Design review of a minibinder against an Actinomycetes HEAT repeat domain-containing protein

Target sequence: MSQDQGTDRLTAALRDSESESWSRRAAAGRQLAAWAEREEVGPVLERLLLDAHDTAVTQETAQALLERRDLVGLRAVLAALSRAEEWWTADQLDGEVLGYESWMIADDRTDEFVDQLARLVADQDKGVRDEALRLSRPGEQP

Starting binder sequence: ERILVFPRYSKEENMLILVEEIGEGLYLVTVYKDGKVYEFTIDEEEADLYYNDFEALSEKVKEVIAQ

Modelled complex:
């Protein structure tokens, strides 16, 4: 992908992230996940994860971020989860994280998932730390 | 026993959809829209489709409400 073509796709996705159309915002979330490490993209992804108008946007953005299978994607989703104001937003994000955990276990990547959580327990953001601690405890045990 | 599979919220439509598993391969869709409640059942293939295709879910819901 040439540098100019990638910048054009990023610019278009940033524009679509503000669309009145939920399907365009959801598509933007899926596209922007590839650039989650960029300082200008992180806040946009968080807004899409916390989309006030449609949880379809929340779901598509979270799935794309978690499909990265890395620390950056997981952190973004946990940060958003810690900030969710509506139960349906929180439930959607929590469900996506639990699905990611199951997916990593099924793929024999449990050690990677555990390492991702261990790093996030030391994160600068209290919300991220709290969510990572919750997921790290065998205390999902009753 | 009802197990929530996923919610779908749309502020624009003033609508909350809950998809719950209520039996093996049987799912209940509950729609809260404009102060009214609608219910219908779907099978596992439909539940999987609607989880992955929000426009399809929306169209199905509109069809049910119009009845």
């Amino acid at each position: 992908m040439s540098q100019d073509q990638g910048t054009d796709r990023l610019t278009a996705a940033l524009r679509d992230s503000e669309s009145e159309s939920w399907s365009r915002r959801a598509a933007a979330g899926r596209q922007l996940a590839a650039w989650a490490e960029r300082e200008e993209v992180g806040p946009v992804l968080e807004r899409l994860l916390l989309d006030a108008h449609d949880t379809a946007v929340t779901q598509e953005t979270a799935q794309a971020l978690l499909e990265r299978r890395d620390l950056v994607g997981l952190r973004a989703v946990l940060a958003a989860l810690s900030r969710a104001e509506e139960w349906w937003t929180a439930d959607q994000l929590d469900g996506e994280v639990l699905g990611y955990e199951s997916w990593m276990i099924a793929d024999d990547r449990t050690d990677e998932f555990v390492d991702q959580l261990a790093r996030l327990v030391a994160d600068q953001d209290k919300g991220v730390r709290d969510e990572a601690l919750r997921l790290s405890r065998p205390g999902e045990q009753p | 026993e009802r197990i929530l599979v996923f919610p779908r919220y749309s502020k624009e439509e003033n609508m909350l959809i809950l998809v719950e598993e209520i039996g093996e391969g049987l799912y209940l869709v509950t729609v809260y829209k404009d102060g009214k409640v609608y219910e219908f059942t779907i099978d596992e293939e439909e539940a999987d489709l609607y989880y992955n295709d929000f426009e399809a879910l929306s169209e199905k819901v509109k069809e049910v409400i119009a009845q």

The site on this HEAT repeat protein was mostly helical, with tryptophans at 22, 87 and 88, several acidic side chains, and a loop carrying His53 and Asp54. All structures and outcomes here were model predictions, not experimental results.

The 67-residue binder began with its first strand along that loop. Binder Arg8 formed a salt bridge with target Asp54, while binder Tyr9 and Lys11 made backbone hydrogen bonds to target Thr55 and His53, respectively. Binder Pro7, Tyr9 and Leu16 lay against target Trp88. From the binder's helices, Tyr51 hydrogen-bonded to target Gln63 and Glu96, and Phe54 and Glu55 met target Trp22. Each candidate carried substitutions in the baseline, the best binder at that point.

The first candidate changed arginine 8 to methionine, tyrosine 9 to leucine and serine 10 to tyrosine. Its predicted affinity was far lower than the baseline's, and no reliable pose emerged. Methionine could not keep the salt bridge to target Asp54, and leucine lacked the ring that had rested on target His53 and Trp88. Either loss may have mattered.

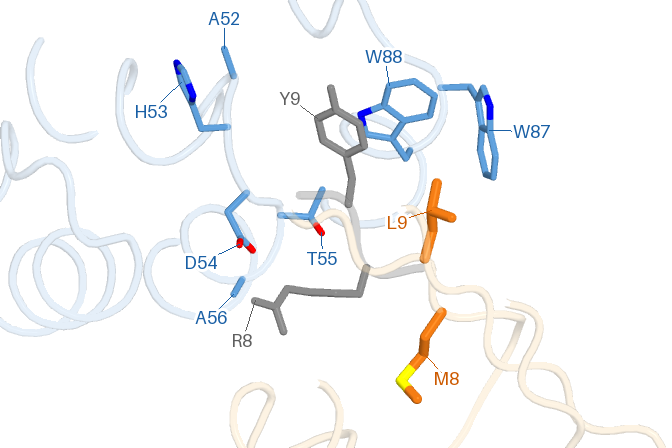
Tyrosine 9 to leucine and arginine 8 to methionine, overlaid on the earlier pose near target Asp54 and Trp88, with old side chains gray, new ones orange and target residues blue. The close-ups each come from a single predicted structure, whose polar contacts are dashed; the discussion ignores those that don't recur across predictions.

Changing tyrosine 9 to leucine, serine 10 to glutamine and glutamate 12 to proline amounted to a large downgrade in predicted binding. The complex could not be placed with confidence. Binder Ser10 and Glu12 had only grazed the target, so the missing ring was a plausible cause, though proline might also have strained the binder's loop.

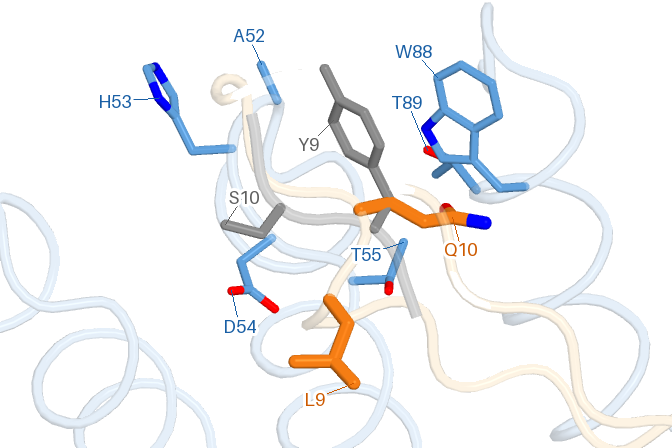
Tyrosine 9 to leucine and serine 10 to glutamine, overlaid on the earlier pose near target His53, Asp54 and Trp88.

With arginine 8 to isoleucine, tyrosine 9 to leucine and serine 10 to tyrosine, the binder was predicted to hold on far more loosely. Its pose was uncertain. Isoleucine generally suits a strand, but like methionine it offered no charge to pair with target Asp54.

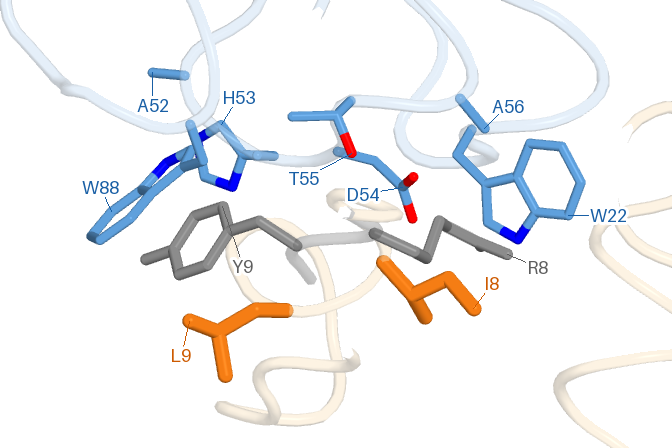
Tyrosine 9 to leucine and arginine 8 to isoleucine, overlaid on the earlier pose near target Asp54, Ala56 and Trp88.

Against the baseline, leucine 4 to isoleucine with leucine 16 to phenylalanine was predicted to make a poorer binder. Binder Leu4 had brushed target Trp87 and Asp91, and binder Leu16 had sat against target Trp88. A rigid ring may have fitted there less well, but there was no dependable pose to check.

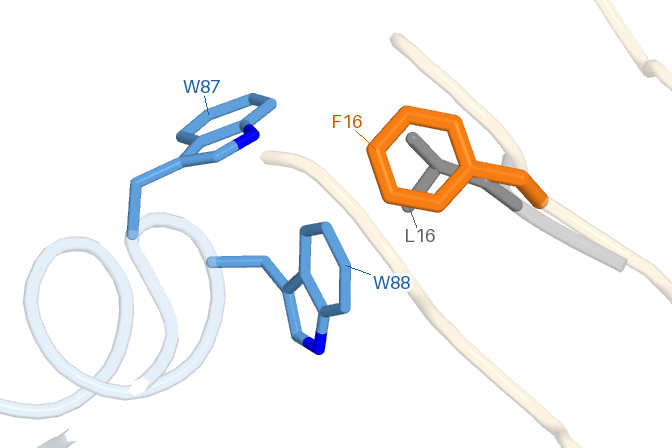
Leucine 16 to phenylalanine, beside target Trp87 and Trp88.

Next came arginine 8 to proline, tyrosine 51 to isoleucine and glutamate 55 to aspartate. Together they badly hurt predicted binding and left the pose unresolved. Proline removed the charge facing target Asp54 and probably disturbed the strand, while isoleucine had no hydroxyl for target Gln63 and Glu96. Aspartate also shortened a side chain that had reached target Trp22.

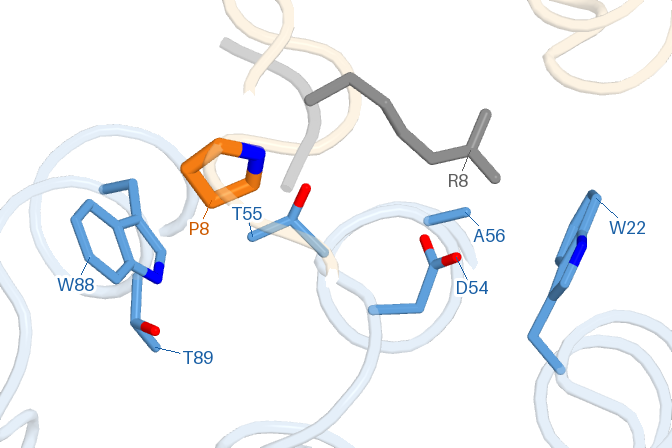
Arginine 8 to proline, overlaid on the earlier pose near target Asp54 and Ala56.

The candidate with leucine 4 to alanine and leucine 16 to asparagine was expected to bind far more weakly than the baseline. It gave no trustworthy pose. Both substitutions reduced hydrophobic surface, and a polar amide was probably a poor replacement for leucine against target Trp88.

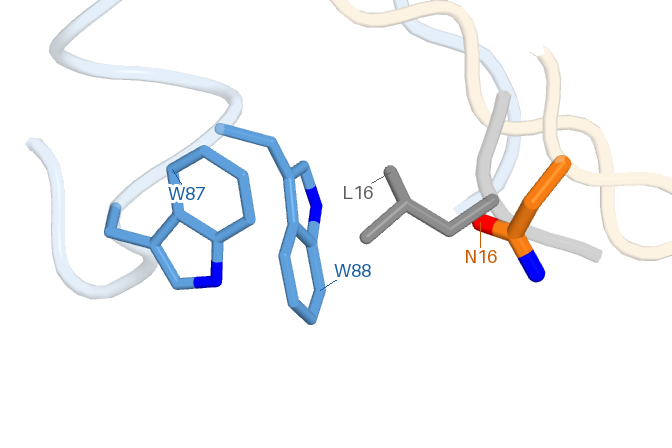
Leucine 16 to asparagine, beside target Trp87 and Trp88.

For valine 5 to arginine, tyrosine 9 to phenylalanine and aspartate 53 to asparagine, computed affinity was higher, and this candidate replaced the starting design as baseline. Binder Val5 had made no steady contact, whereas Arg5 formed a salt bridge with target Asp91. Binder Phe9 kept the tyrosine's packing and backbone bonds, suggesting the hydroxyl was dispensable, and binder position 53 stayed out of contact. The new charge pair was the likeliest contributor, though it was not tested alone.

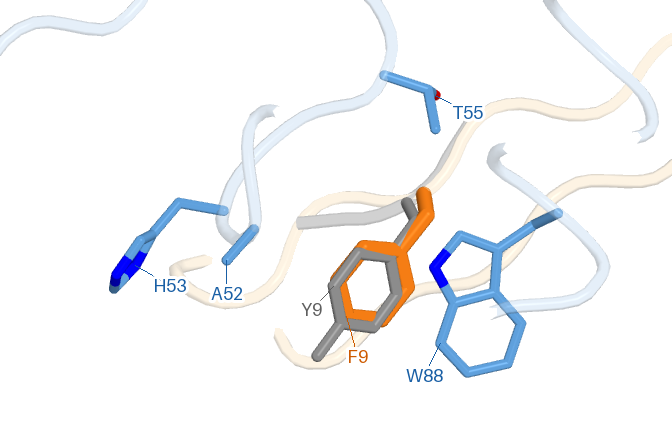
Tyrosine 9 to phenylalanine, beside target His53, Thr55 and Trp88.

Taking arginine 5 to tyrosine, phenylalanine 9 to alanine and glutamate 55 to tyrosine was a steep downgrade in modelled binding. No reliable pose remained. The candidate gave up both the charge facing target Asp91 and the ring against target His53 and Trp88, where alanine would probably leave a gap.

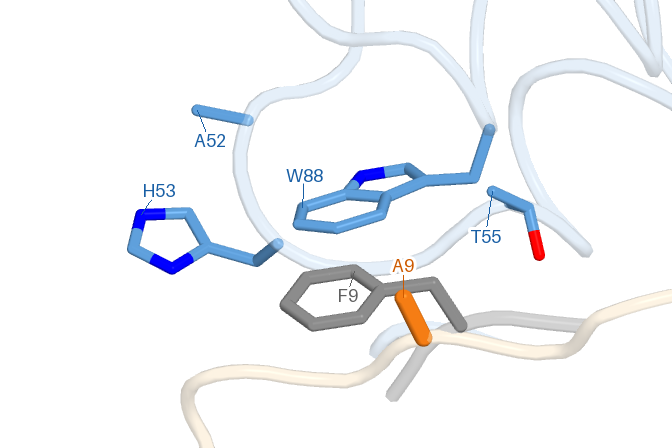
Phenylalanine 9 to alanine, beside target His53, Thr55 and Trp88.

After arginine 8 to tyrosine, lysine 11 to glutamate and tyrosine 51 to phenylalanine, the predicted grip was far looser than the baseline's. The placement was doubtful. Losing positive charge near target Asp54 and the hydroxyl facing target Glu96 could each have contributed.

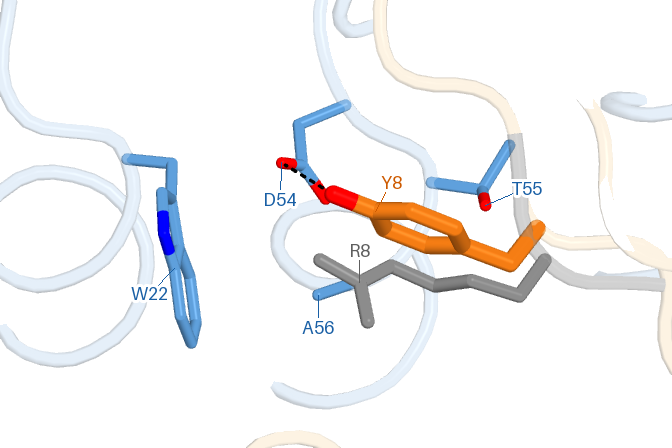
Arginine 8 to tyrosine, beside target Asp54 and Ala56.

Glutamate 1 to tyrosine, asparagine 52 to serine and phenylalanine 54 to alanine were predicted to make a better binder, and all three entered the baseline. Binder Phe54 had been lying against target Ala56 and Gln59, whereas Ala54 rested on target Trp22. Neither Tyr1 nor Ser52 of the binder made steady contact. The smaller side chain may have let the second helix settle more comfortably, although its effect was not isolated.

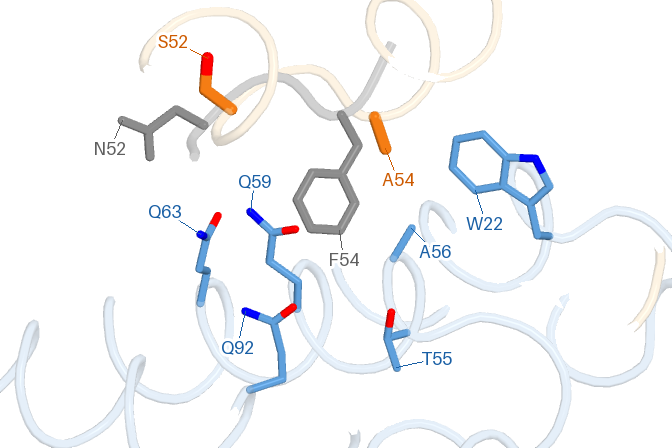
Phenylalanine 54 to alanine and asparagine 52 to serine, near target Trp22, Ala56, Gln59 and Gln63.

The next candidate combined leucine 4 to tyrosine, glutamate 12 to glutamine and alanine 54 to tryptophan. It greatly harmed predicted binding. Binder Tyr4 lost the leucine's packing on target Trp87, and binder Pro7 also left that ring, though binder Leu16 gained contact with it. Binder Trp54 still met target Trp22, but neighbouring Glu55 no longer did, suggesting crowding. Removing the like-charge pairing of binder Glu12 with target Glu20 did not make up for this.

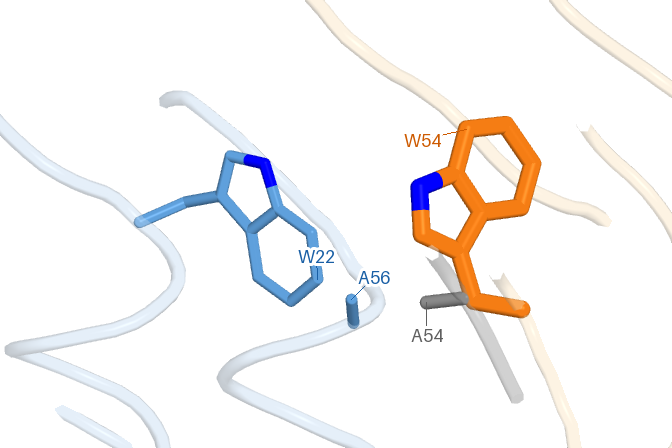
Alanine 54 to tryptophan, beside target Trp22 and Ala56.

With phenylalanine 9 to glutamine, glutamate 12 to arginine and tyrosine 51 to asparagine, binding was expected to be far weaker. There was no convincing pose. Arginine could in principle complement target Glu20, but the candidate lost its ring against target Trp88, and asparagine was probably too short to reach target Glu96.

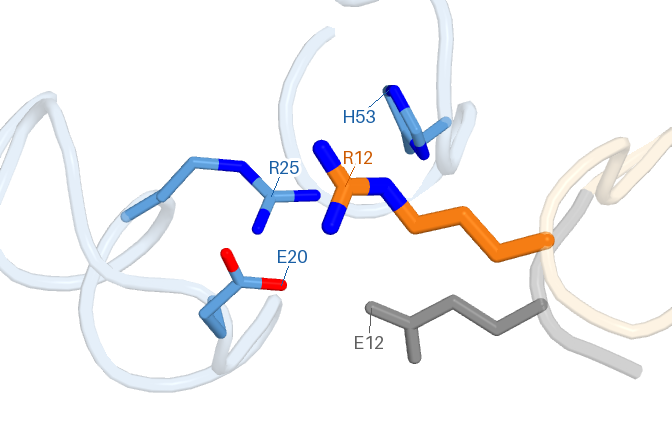
Glutamate 12 to arginine, overlaid on the earlier pose near target Glu20, Arg25 and His53.

Tyrosine 1 to methionine, lysine 11 to glutamate and alanine 47 to tyrosine gave a far lower computed affinity than the baseline. The contacts did not explain it. Binder Glu11 kept the backbone bond and packing with target His53 and even added a hydrogen bond, while binder positions 1 and 47 made no steady contact. Extra negative charge near an acidic site was one possible cause.

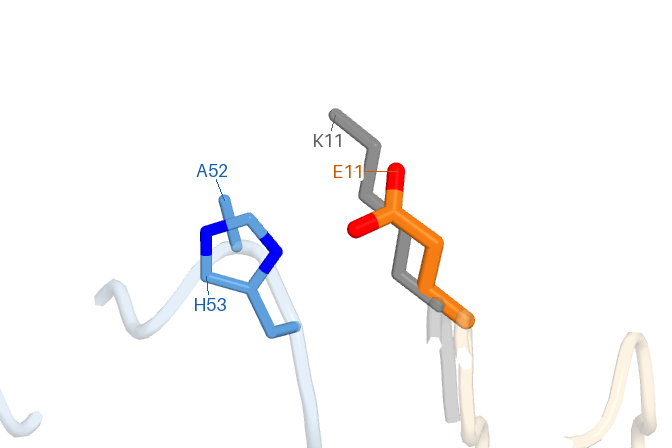
Lysine 11 to glutamate, beside target Ala52 and His53.

Valine 37 to isoleucine with serine 58 to leucine was a large upgrade in predicted binding and became the baseline. Binder Ser58 had scarcely reached target Trp22, but Leu58 packed against it, plausibly covering more of the hydrophobic ring. Binder Ile37 made no steady target contact, though it may have acted through the fold. Elsewhere, binder Tyr1 settled on target Gly99 and Ser102, binder Arg5 regained a lapsed salt bridge with target Asp91, and binder Pro7 lost its packing on target Trp87.

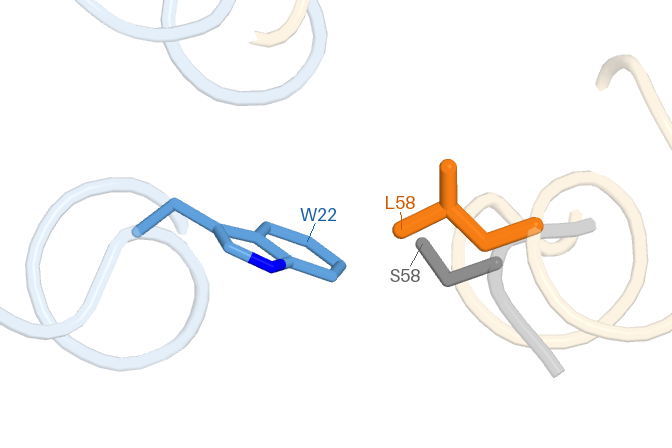
Serine 58 to leucine, beside target Trp22.

After serine 10 to glutamine, tyrosine 51 to phenylalanine and leucine 58 to phenylalanine, the modelled hold was far looser. Binder Phe51 kept its backbone bond to target Gln59 but, lacking a hydroxyl, lost the bonds to target Gln63 and Glu96. Binder Phe58 only skimmed target Trp22. The pose shifted, separating binder Tyr1 from target Ser102 and binder Phe9 from target His53. New packing and a hydrogen bond between binder Gln10 and target Asp54 apparently could not compensate.

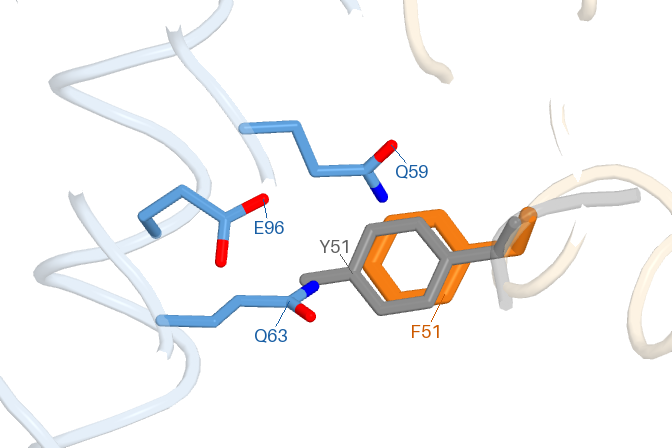
Tyrosine 51 to phenylalanine, beside target Gln59, Gln63 and Glu96.

Phenylalanine 9 to tyrosine with leucine 58 to serine was predicted to leave a poorer binder than the baseline. Binder Tyr9 kept its contacts with target Thr55 and Trp88 but lost target His53, and binder Ser58 made no steady contact. Since tyrosine had packed on target His53 in the starting design, uncovering target Trp22 seemed the likelier cause.

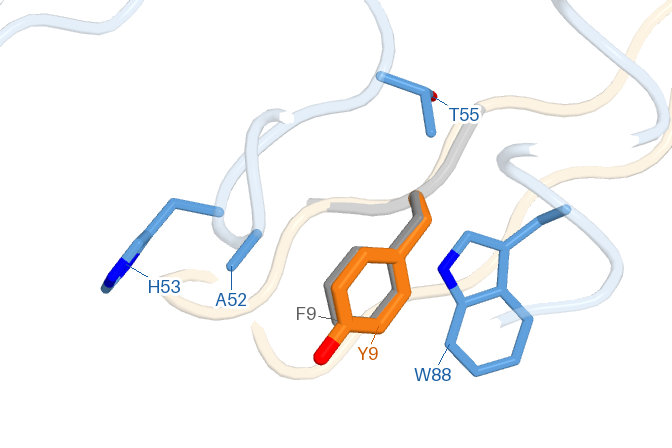
Phenylalanine 9 to tyrosine, beside target His53, Thr55 and Trp88.

The best design overall was the candidate that introduced binder Ile37 and Leu58, retaining Tyr1, Arg5, Phe9, Ser52, Asn53 and Ala54 from earlier baselines. It was predicted to bind far better than the start, with a confidently modelled interface.

Final binder sequence: YRILRFPRFSKEENMLILVEEIGEGLYLVTVYKDGKIYEFTIDEEEADLYYSNAEALLEKVKEVIAQ

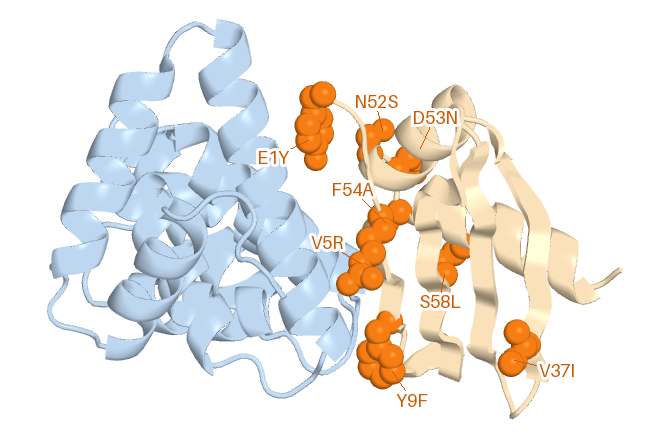
The final complex, with the target pale blue, the binder pale orange and side chains that differ from the start shown as orange spheres.

The predictions favored a binder whose backbone hydrogen-bonded to target His53 and Thr55, with an aromatic ring at binder position 9, and with binder Pro7 and Leu16 against target Trp88. They favored arginines at binder positions 5 and 8 for target Asp91 and Asp54, and tyrosine at binder position 51 for target Gln63 and Glu96. At target Trp22, they preferred a small residue at binder position 54 and leucine at 58. Because substitutions always came in groups, these preferences remained inferences. On that evidence, the binder changes to avoid were removing either arginine, the ring at 9 or the hydroxyl at 51, replacing Leu16, putting an acid at 11, and placing large rings at 54 or 58.